Side-chain swaps in a minibinder against an ester cyclase

The target is an ester cyclase, with the sequence: MGMDATQLAHGLFRVLETGDPALAVEVVGDDFHNREAAVSPKACSLPGPAGVLASGAWMRSAFSDLRFAVLGVAGNDEQIWVRLRMQGRHTGPFVRFRHGSLDQAVPPTGREIDFEQIHVLHLRDGKVVGHEAVRDDVTMLGQLGVFPPAPATGLNMLAWRVTGRSARAAADVTERAAEAAAQVRSR

The starting design, a 66-residue minibinder, is: SKRLAREVLRLLAELASSGDEEAFKEAMEEIAEVFEKHGDDDENEDEMMEEIIRVLREYLRKRRRQ

All structures and all changes in binding described here come from computation, not from experiment.

According to the structural model, M28Q with E33D greatly decreases binding to the target. In the binder's second helix, Met28 lies against target Leu158, Ala159 and Val162, while Glu33 only grazes target Arg165. The mutant cannot be placed reliably. A polar amide probably suits that hydrophobic patch poorly, although the two swaps are not separated.

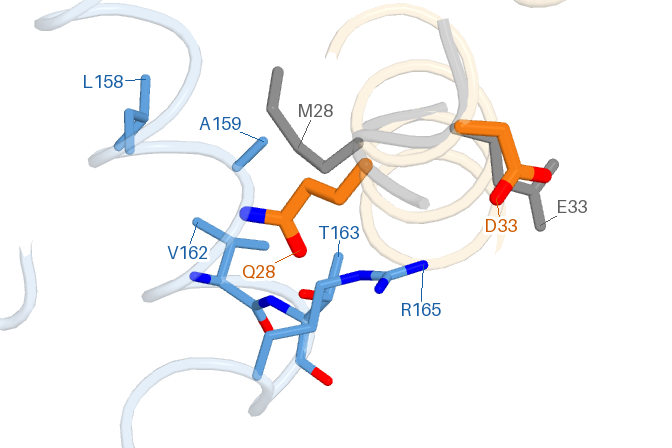
M28Q and E33D laid onto the earlier design's pose near target Leu158, Val162 and Arg165, with old side chains gray, new ones orange and target residues blue. Each close-up shows one of several predicted models, with close polar atoms joined by dashes; the text goes by what most predictions agree on, which may be fewer bonds.

The L12F mutant is built from the working design, still the starting sequence, and is predicted to be the weaker binder. Leu12, in the first helix, just reaches target Leu155, whereas Phe12 rests on both Leu155 and Leu158. Binder Met49, however, loses target Pro151, so the ring may gain its contacts by disturbing the fit elsewhere.

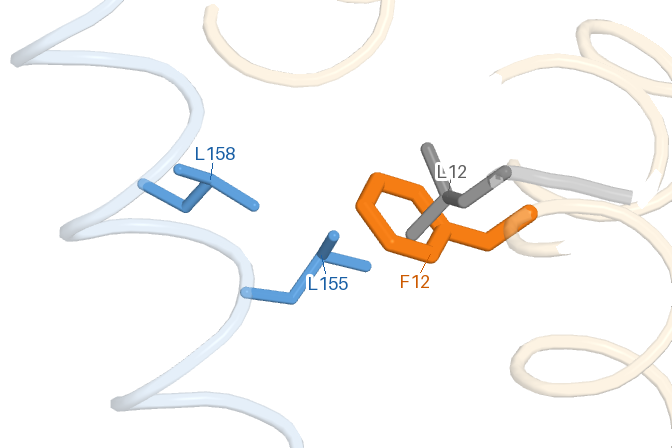
L12F beside target Leu155 and Leu158.

Against the target, F35V with M49F makes for a much worse predicted binder. Phe35, in the second helix, covers target Ala152, Leu155 and Asn156, and Met49, in the third, meets Pro151 and Ala152. One swap shrinks a side chain and the other stiffens one around the same target alanine. With no dependable pose for the mutant, the cause stays open.

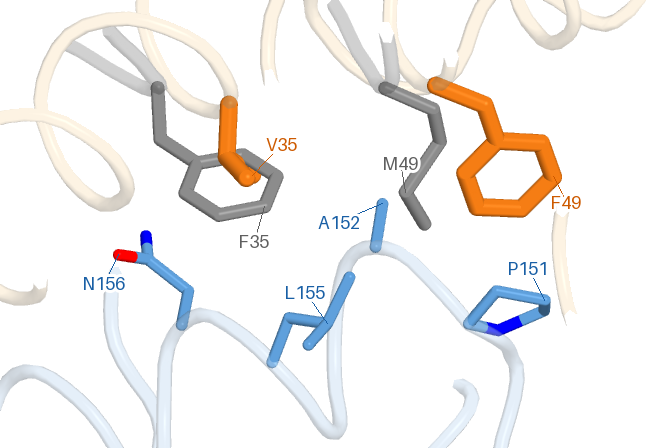
F35V and M49F near target Pro151, Ala152, Leu155 and Asn156.

In the model, F24M with I52L sharply decreases binding. Phe24, in the second helix, leans on target Val162, but Met24 holds no lasting contact. Ile52, in the third helix, sits against target Leu155, which Leu52 scarcely reaches. Both replacements are hydrophobic, suggesting that shape matters at one or both sites.

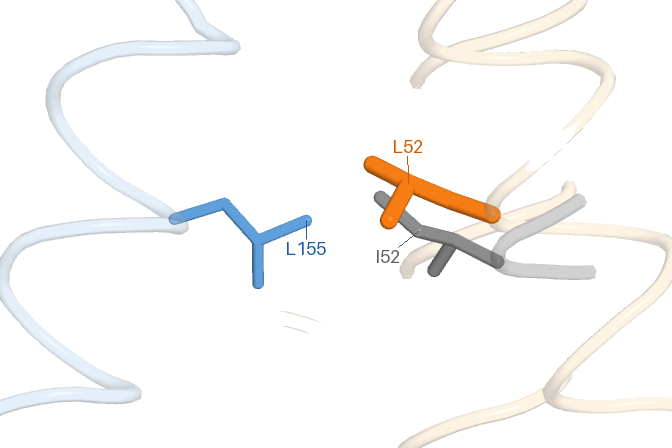
I52L beside target Leu155.

The D40Y and M49Y mutant is predicted to bind more strongly and becomes the working design. In the loop after the binder's second helix, Asp40 touches target Thr109 and Gly110, while Tyr40 lies against Pro108. Tyr49 replaces methionine's packing on target Pro151 and Ala152 with a hydrogen bond to the Ala152 backbone. Aromatic rings pack well on proline, and a hydroxyl can satisfy an exposed backbone group, so either swap could contribute.

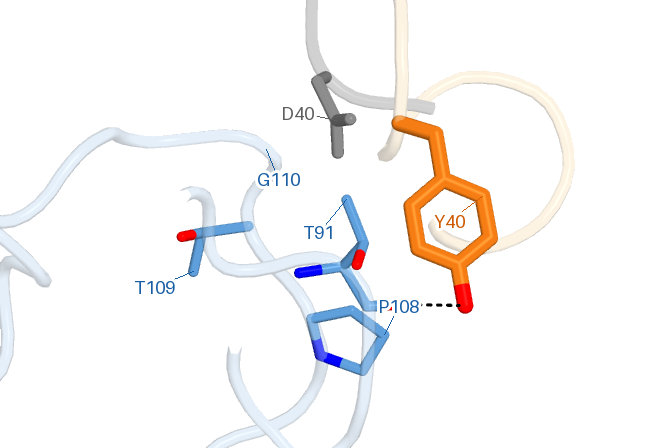
D40Y near target Thr91, Pro108, Thr109 and Gly110.

F35V alone makes for about the same predicted binding and is not kept. Val35 retains target Ala152 and Asn156 but gives up Leu155. Binder Glu36 gains hydrogen bonds to target Asn156 and Trp160, and Lys25 shifts from target Val162 to Thr163. Binder Ile31 and Ala32 lose target Leu155 and Arg165, respectively. The new polar contacts may offset the lost packing.

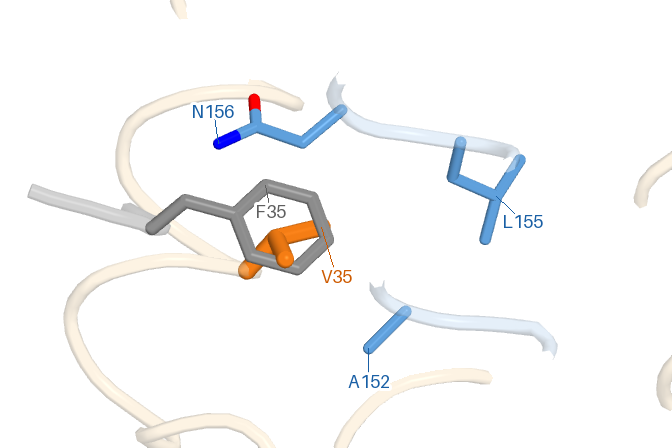
F35V beside target Ala152, Leu155 and Asn156.

According to the model, F24V with A32S greatly decreases binding. Val24 loses the hold that phenylalanine has on target Val162, while Ser32, further along the second helix, sits against target Arg165 as alanine does. This is the second mutant to lose both the ring at 24 and its contact, which points to that position, though neither mutant isolates it.

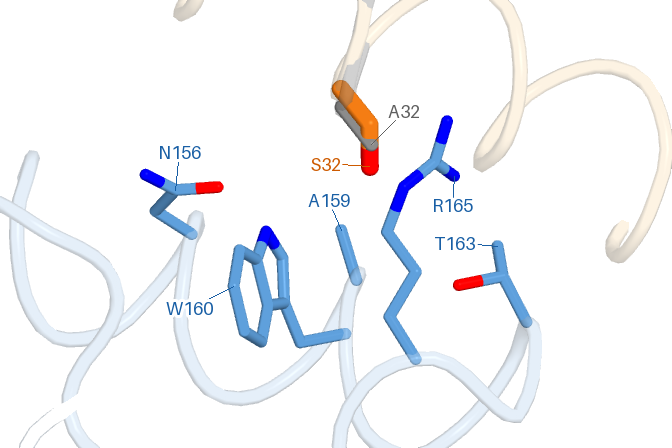
A32S among target Asn156, Ala159, Trp160, Thr163 and Arg165.

The F35S mutant is predicted to be neither stronger nor weaker than the working design, which stays in place. Ser35 trades the ring's packing for a hydrogen bond to target Asn156. Binder Tyr40 adds a backbone-to-backbone hydrogen bond with target Gly110 and another hydrogen bond to Trp160. As with valine, polar contacts appear to make up for the missing ring.

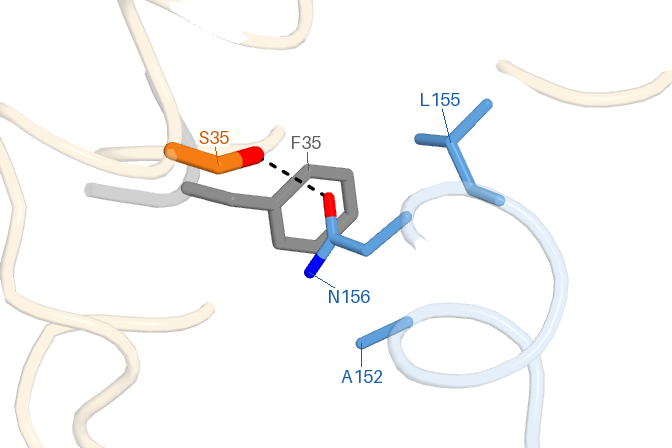
F35S beside target Ala152, Leu155 and Asn156.

E29D with F35M makes for an essentially unchanged binder in the prediction, and neither swap is kept. In the second helix, the shorter Asp29 preserves glutamate's salt bridge to target Arg165 but no longer rests on Thr163. Met35 covers the same target residues as phenylalanine. Binder Tyr40 gains packing and a hydrogen bond at target Asn156, while Ile52 loses target Leu155, and these changes may cancel.

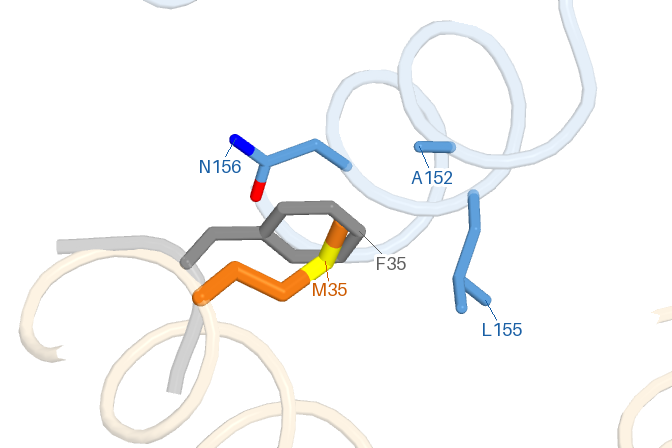
F35M beside target Ala152, Leu155 and Asn156.

The model has A5G, E33D and F35S together strongly decreasing binding. Ala5, in the first helix, touches target Pro151, and glycine loses that contact. Asp33 forms a salt bridge with target Arg165, and Ser35 again bonds to Asn156. Binder Asp42 gains a salt bridge to target Arg111 and Glu45 meets target Ala152, but Met28 loses target Leu158. Since F35S alone is neutral, the loss probably involves the other swaps, both of which introduce residues less favorable to a helix.

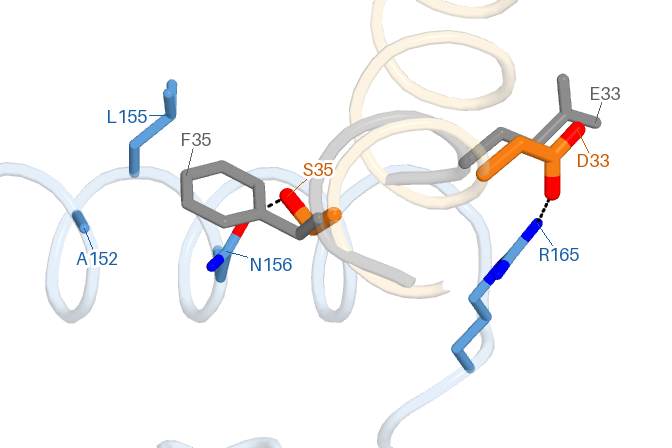
F35S and E33D near target Ala152, Leu155, Asn156 and Arg165.

The A5W and M28I mutant is predicted to be by far the weaker binder. Trp5 extends alanine's contact with target Pro151 to Leu155, while Ile28 keeps target Ala159 and Val162 but misses Leu158. Binder Phe24 and Lys25 both lose target Val162, and Ile52 loses target Leu155. The bulky indole, the branched isoleucine or both may unseat the binder from this hydrophobic surface.

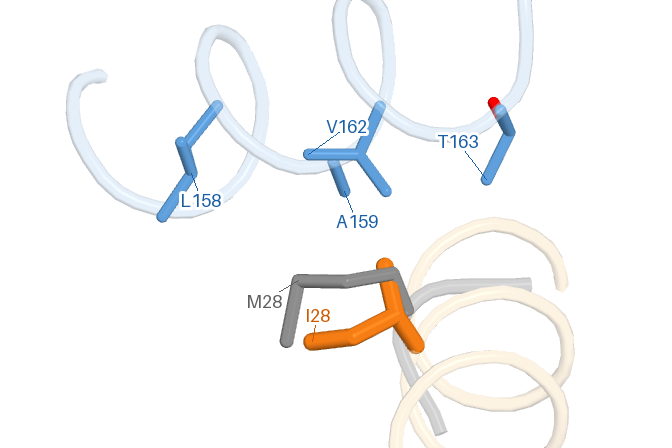
M28I beside target Leu158, Ala159, Val162 and Thr163.

A32G with F35Y makes for much worse computed binding. Tyr35 keeps the packing of phenylalanine and adds a hydrogen bond to the backbone of target Ala152. Gly32, though, hardly reaches target Arg165, and binder Glu29 loses its salt bridge to that arginine. Given the tolerance seen at 35, a helix loosened by glycine is the likelier cause, but this is an inference.

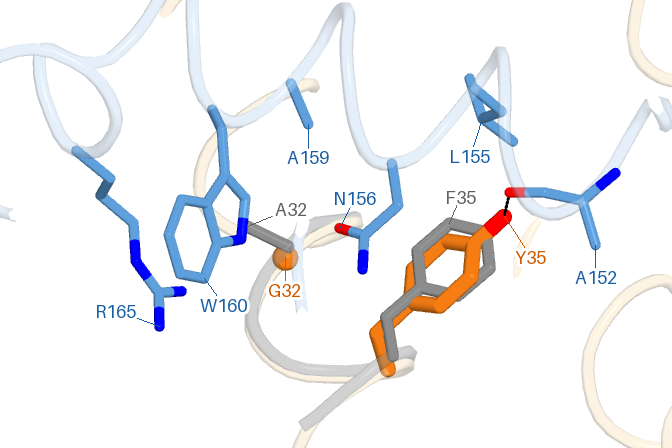
F35Y and A32G near target Ala152, Leu155, Asn156 and Arg165.

According to the model, K25N greatly decreases binding. Lys25, in the second helix, lies on target Val162, whereas Asn25 only brushes Val162 and Thr163. Lysine's long aliphatic stem can act as a hydrophobic surface. Asparagine is shorter, polar close to the backbone and poorer in helices, any of which could explain the loss.

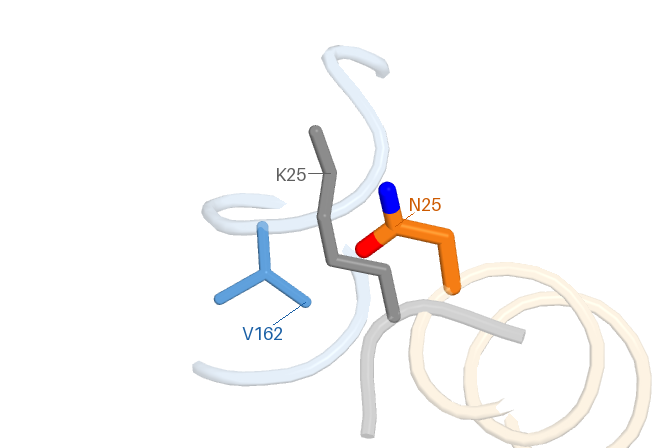
K25N beside target Val162.

The H38Y mutant is predicted to be the stronger binder and becomes the working design. Neither histidine nor tyrosine at this position in the second helix keeps a steady contact with the target. Nearby, binder Tyr40 gains a hydrogen bond to target Asn156, so the swap may act indirectly by positioning the loop. That bond also appears in the neutral E29D and F35M mutant and may not be the whole explanation.

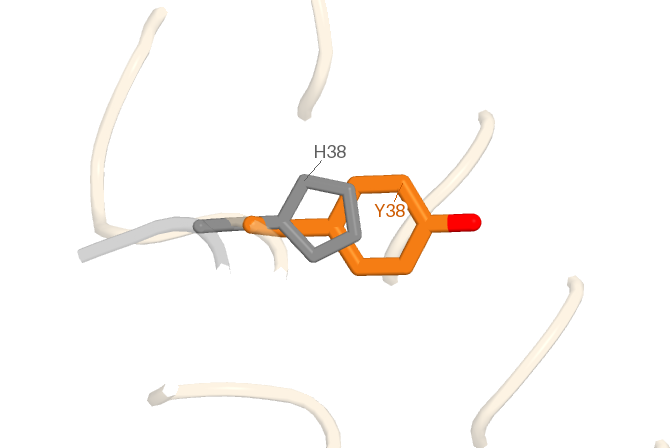
H38Y, with no target residue close enough to be drawn.

R3E, A5T and F35V make for a far worse predicted binder. Position 3, in the first helix, stays off the target with either charge. Thr5 loses alanine's contact with target Pro151, and Val35 retains only Asn156. Binder Glu36 gains a hydrogen bond to target Trp160, Met48 meets target Ala152 and Tyr49 meets Pro151, while Ala32 loses target Arg165. F35V is neutral on the previous working design, so the first-helix swaps are the likelier source of the loss.

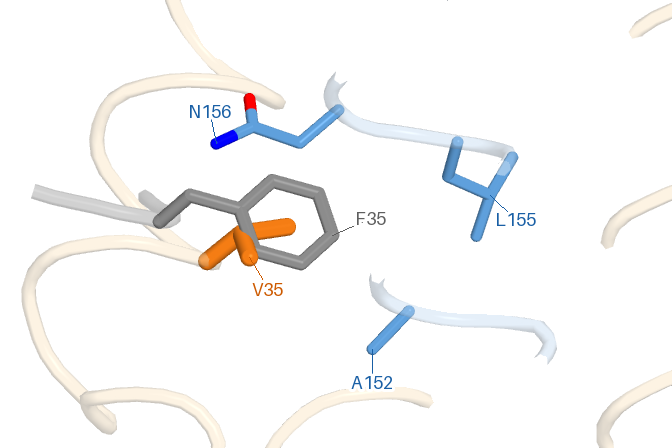
F35V near target Ala152, Leu155 and Asn156.

In the model, M28L with A32Y sharply decreases binding. Met28 normally spans target Leu158, Ala159 and Val162, and Ala32 fits against Arg165, but the mutant yields no trustworthy pose. Tyrosine may be too large for the alanine's site, or leucine may fit the patch less well than the unbranched methionine.

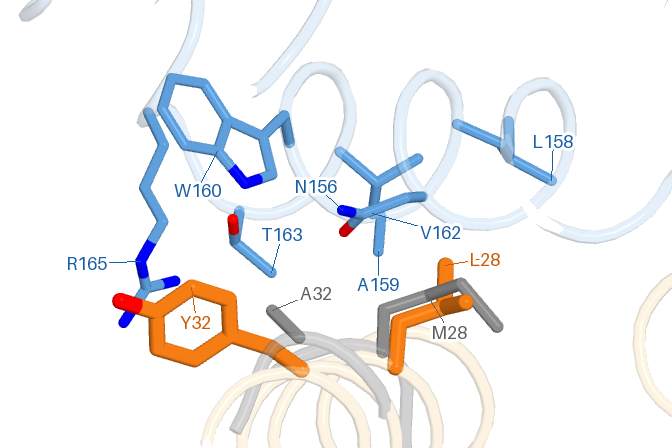
M28L and A32Y near target Leu158, Ala159, Val162 and Arg165.

The E45D mutant is predicted to bind more weakly than the working design. At this stage, neither acid at this third-helix position touches the target consistently. Binder Tyr40 nevertheless loses its packing on target Ala152 and its hydrogen bond to Asn156. The shorter side chain may alter the helix and, through it, the preceding loop.

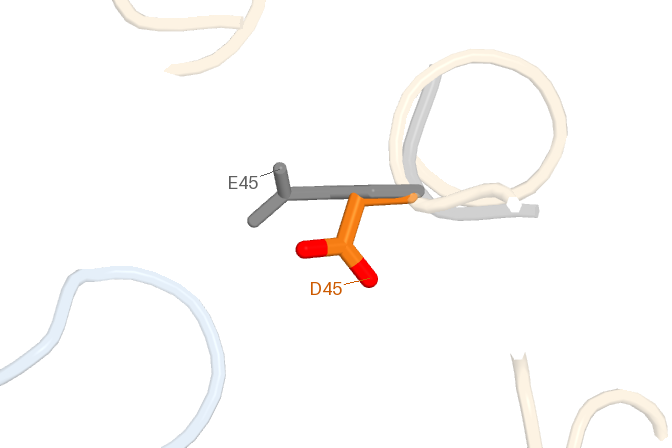
E45D, with no target residue close enough to be drawn.

E29A, F35V and Y49L make for a better predicted binder, and all are kept. Ala29 gives up the salt bridge to target Arg165 and only skims Thr163. Val35 sits on target Ala152 and Asn156, while Leu49 exchanges the hydrogen bond to Ala152 for light contact with Pro151 and Leu155. Binder Val8 now meets target Leu155 as Ile31 and Ile52 leave it, Ala32 leaves target Arg165, and Glu36 bonds to target Asn156 and Trp160. Smaller side chains may let the binder settle differently, but the Glu36 bonds also arise with the neutral F35V alone, and no single swap can be credited.

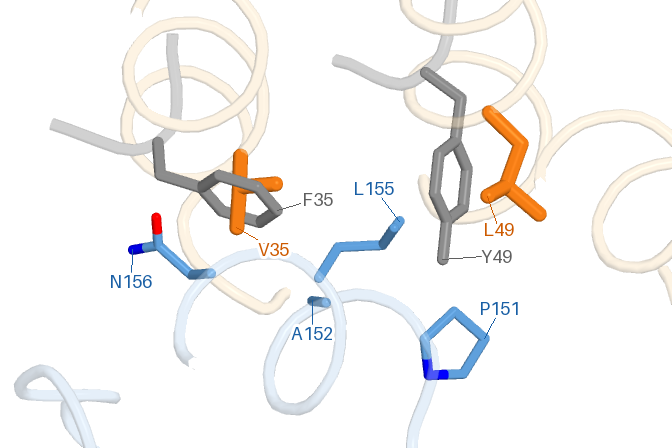
F35V and Y49L near target Pro151, Ala152, Leu155 and Asn156.

This mutant is the best design overall, with a confidently modelled interface and much stronger predicted binding than the start. It differs from the start by E29A, F35V, H38Y, D40Y and M49L, and its sequence is: SKRLAREVLRLLAELASSGDEEAFKEAMAEIAEVVEKYGYDDENEDEMLEEIIRVLREYLRKRRRQ

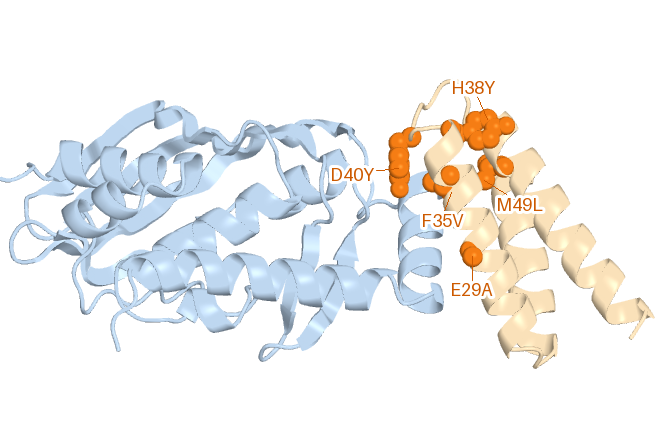
The final complex, with the target pale blue, the binder pale orange and side chains that differ from the start shown as orange spheres.

The predictions favor a binder that covers the target's helical surface from Pro151 to Arg165 with well-fitted hydrophobic side chains. At one end, binder Phe24, the long stem of Lys25 and the flexible Met28 gather on target Val162, with Met28 also covering Leu158 and Ala159. At the other, binder Val8 meets target Leu155, Val35 meets Ala152 and Asn156, Met48 meets Pro151 and Ala152, and Glu45 rests on Pro151.

Polar contacts complete the modelled interface. Binder Glu36 bonds to target Asn156 and Trp160 and pairs with Arg165, while Asp42 pairs with target Arg111. Binder Tyr40 lies on target Thr109, Ala152 and Thr153 and bonds to Asn156. Tyrosine is also favored at 38, apparently for an indirect reason. Position 35 accepts small or medium side chains, and the final design does without the salt bridge from 29 and the hydrogen bond from 49.

The predictions argue against shortening Lys25 to asparagine or Glu45 to aspartate, and against enlarging Leu12 to phenylalanine. They also favor retaining Phe24, Met28 and the alanines at 5 and 32, although those positions change only alongside other swaps. An added contact does not by itself improve predicted binding, particularly when the existing hydrophobic fit loosens.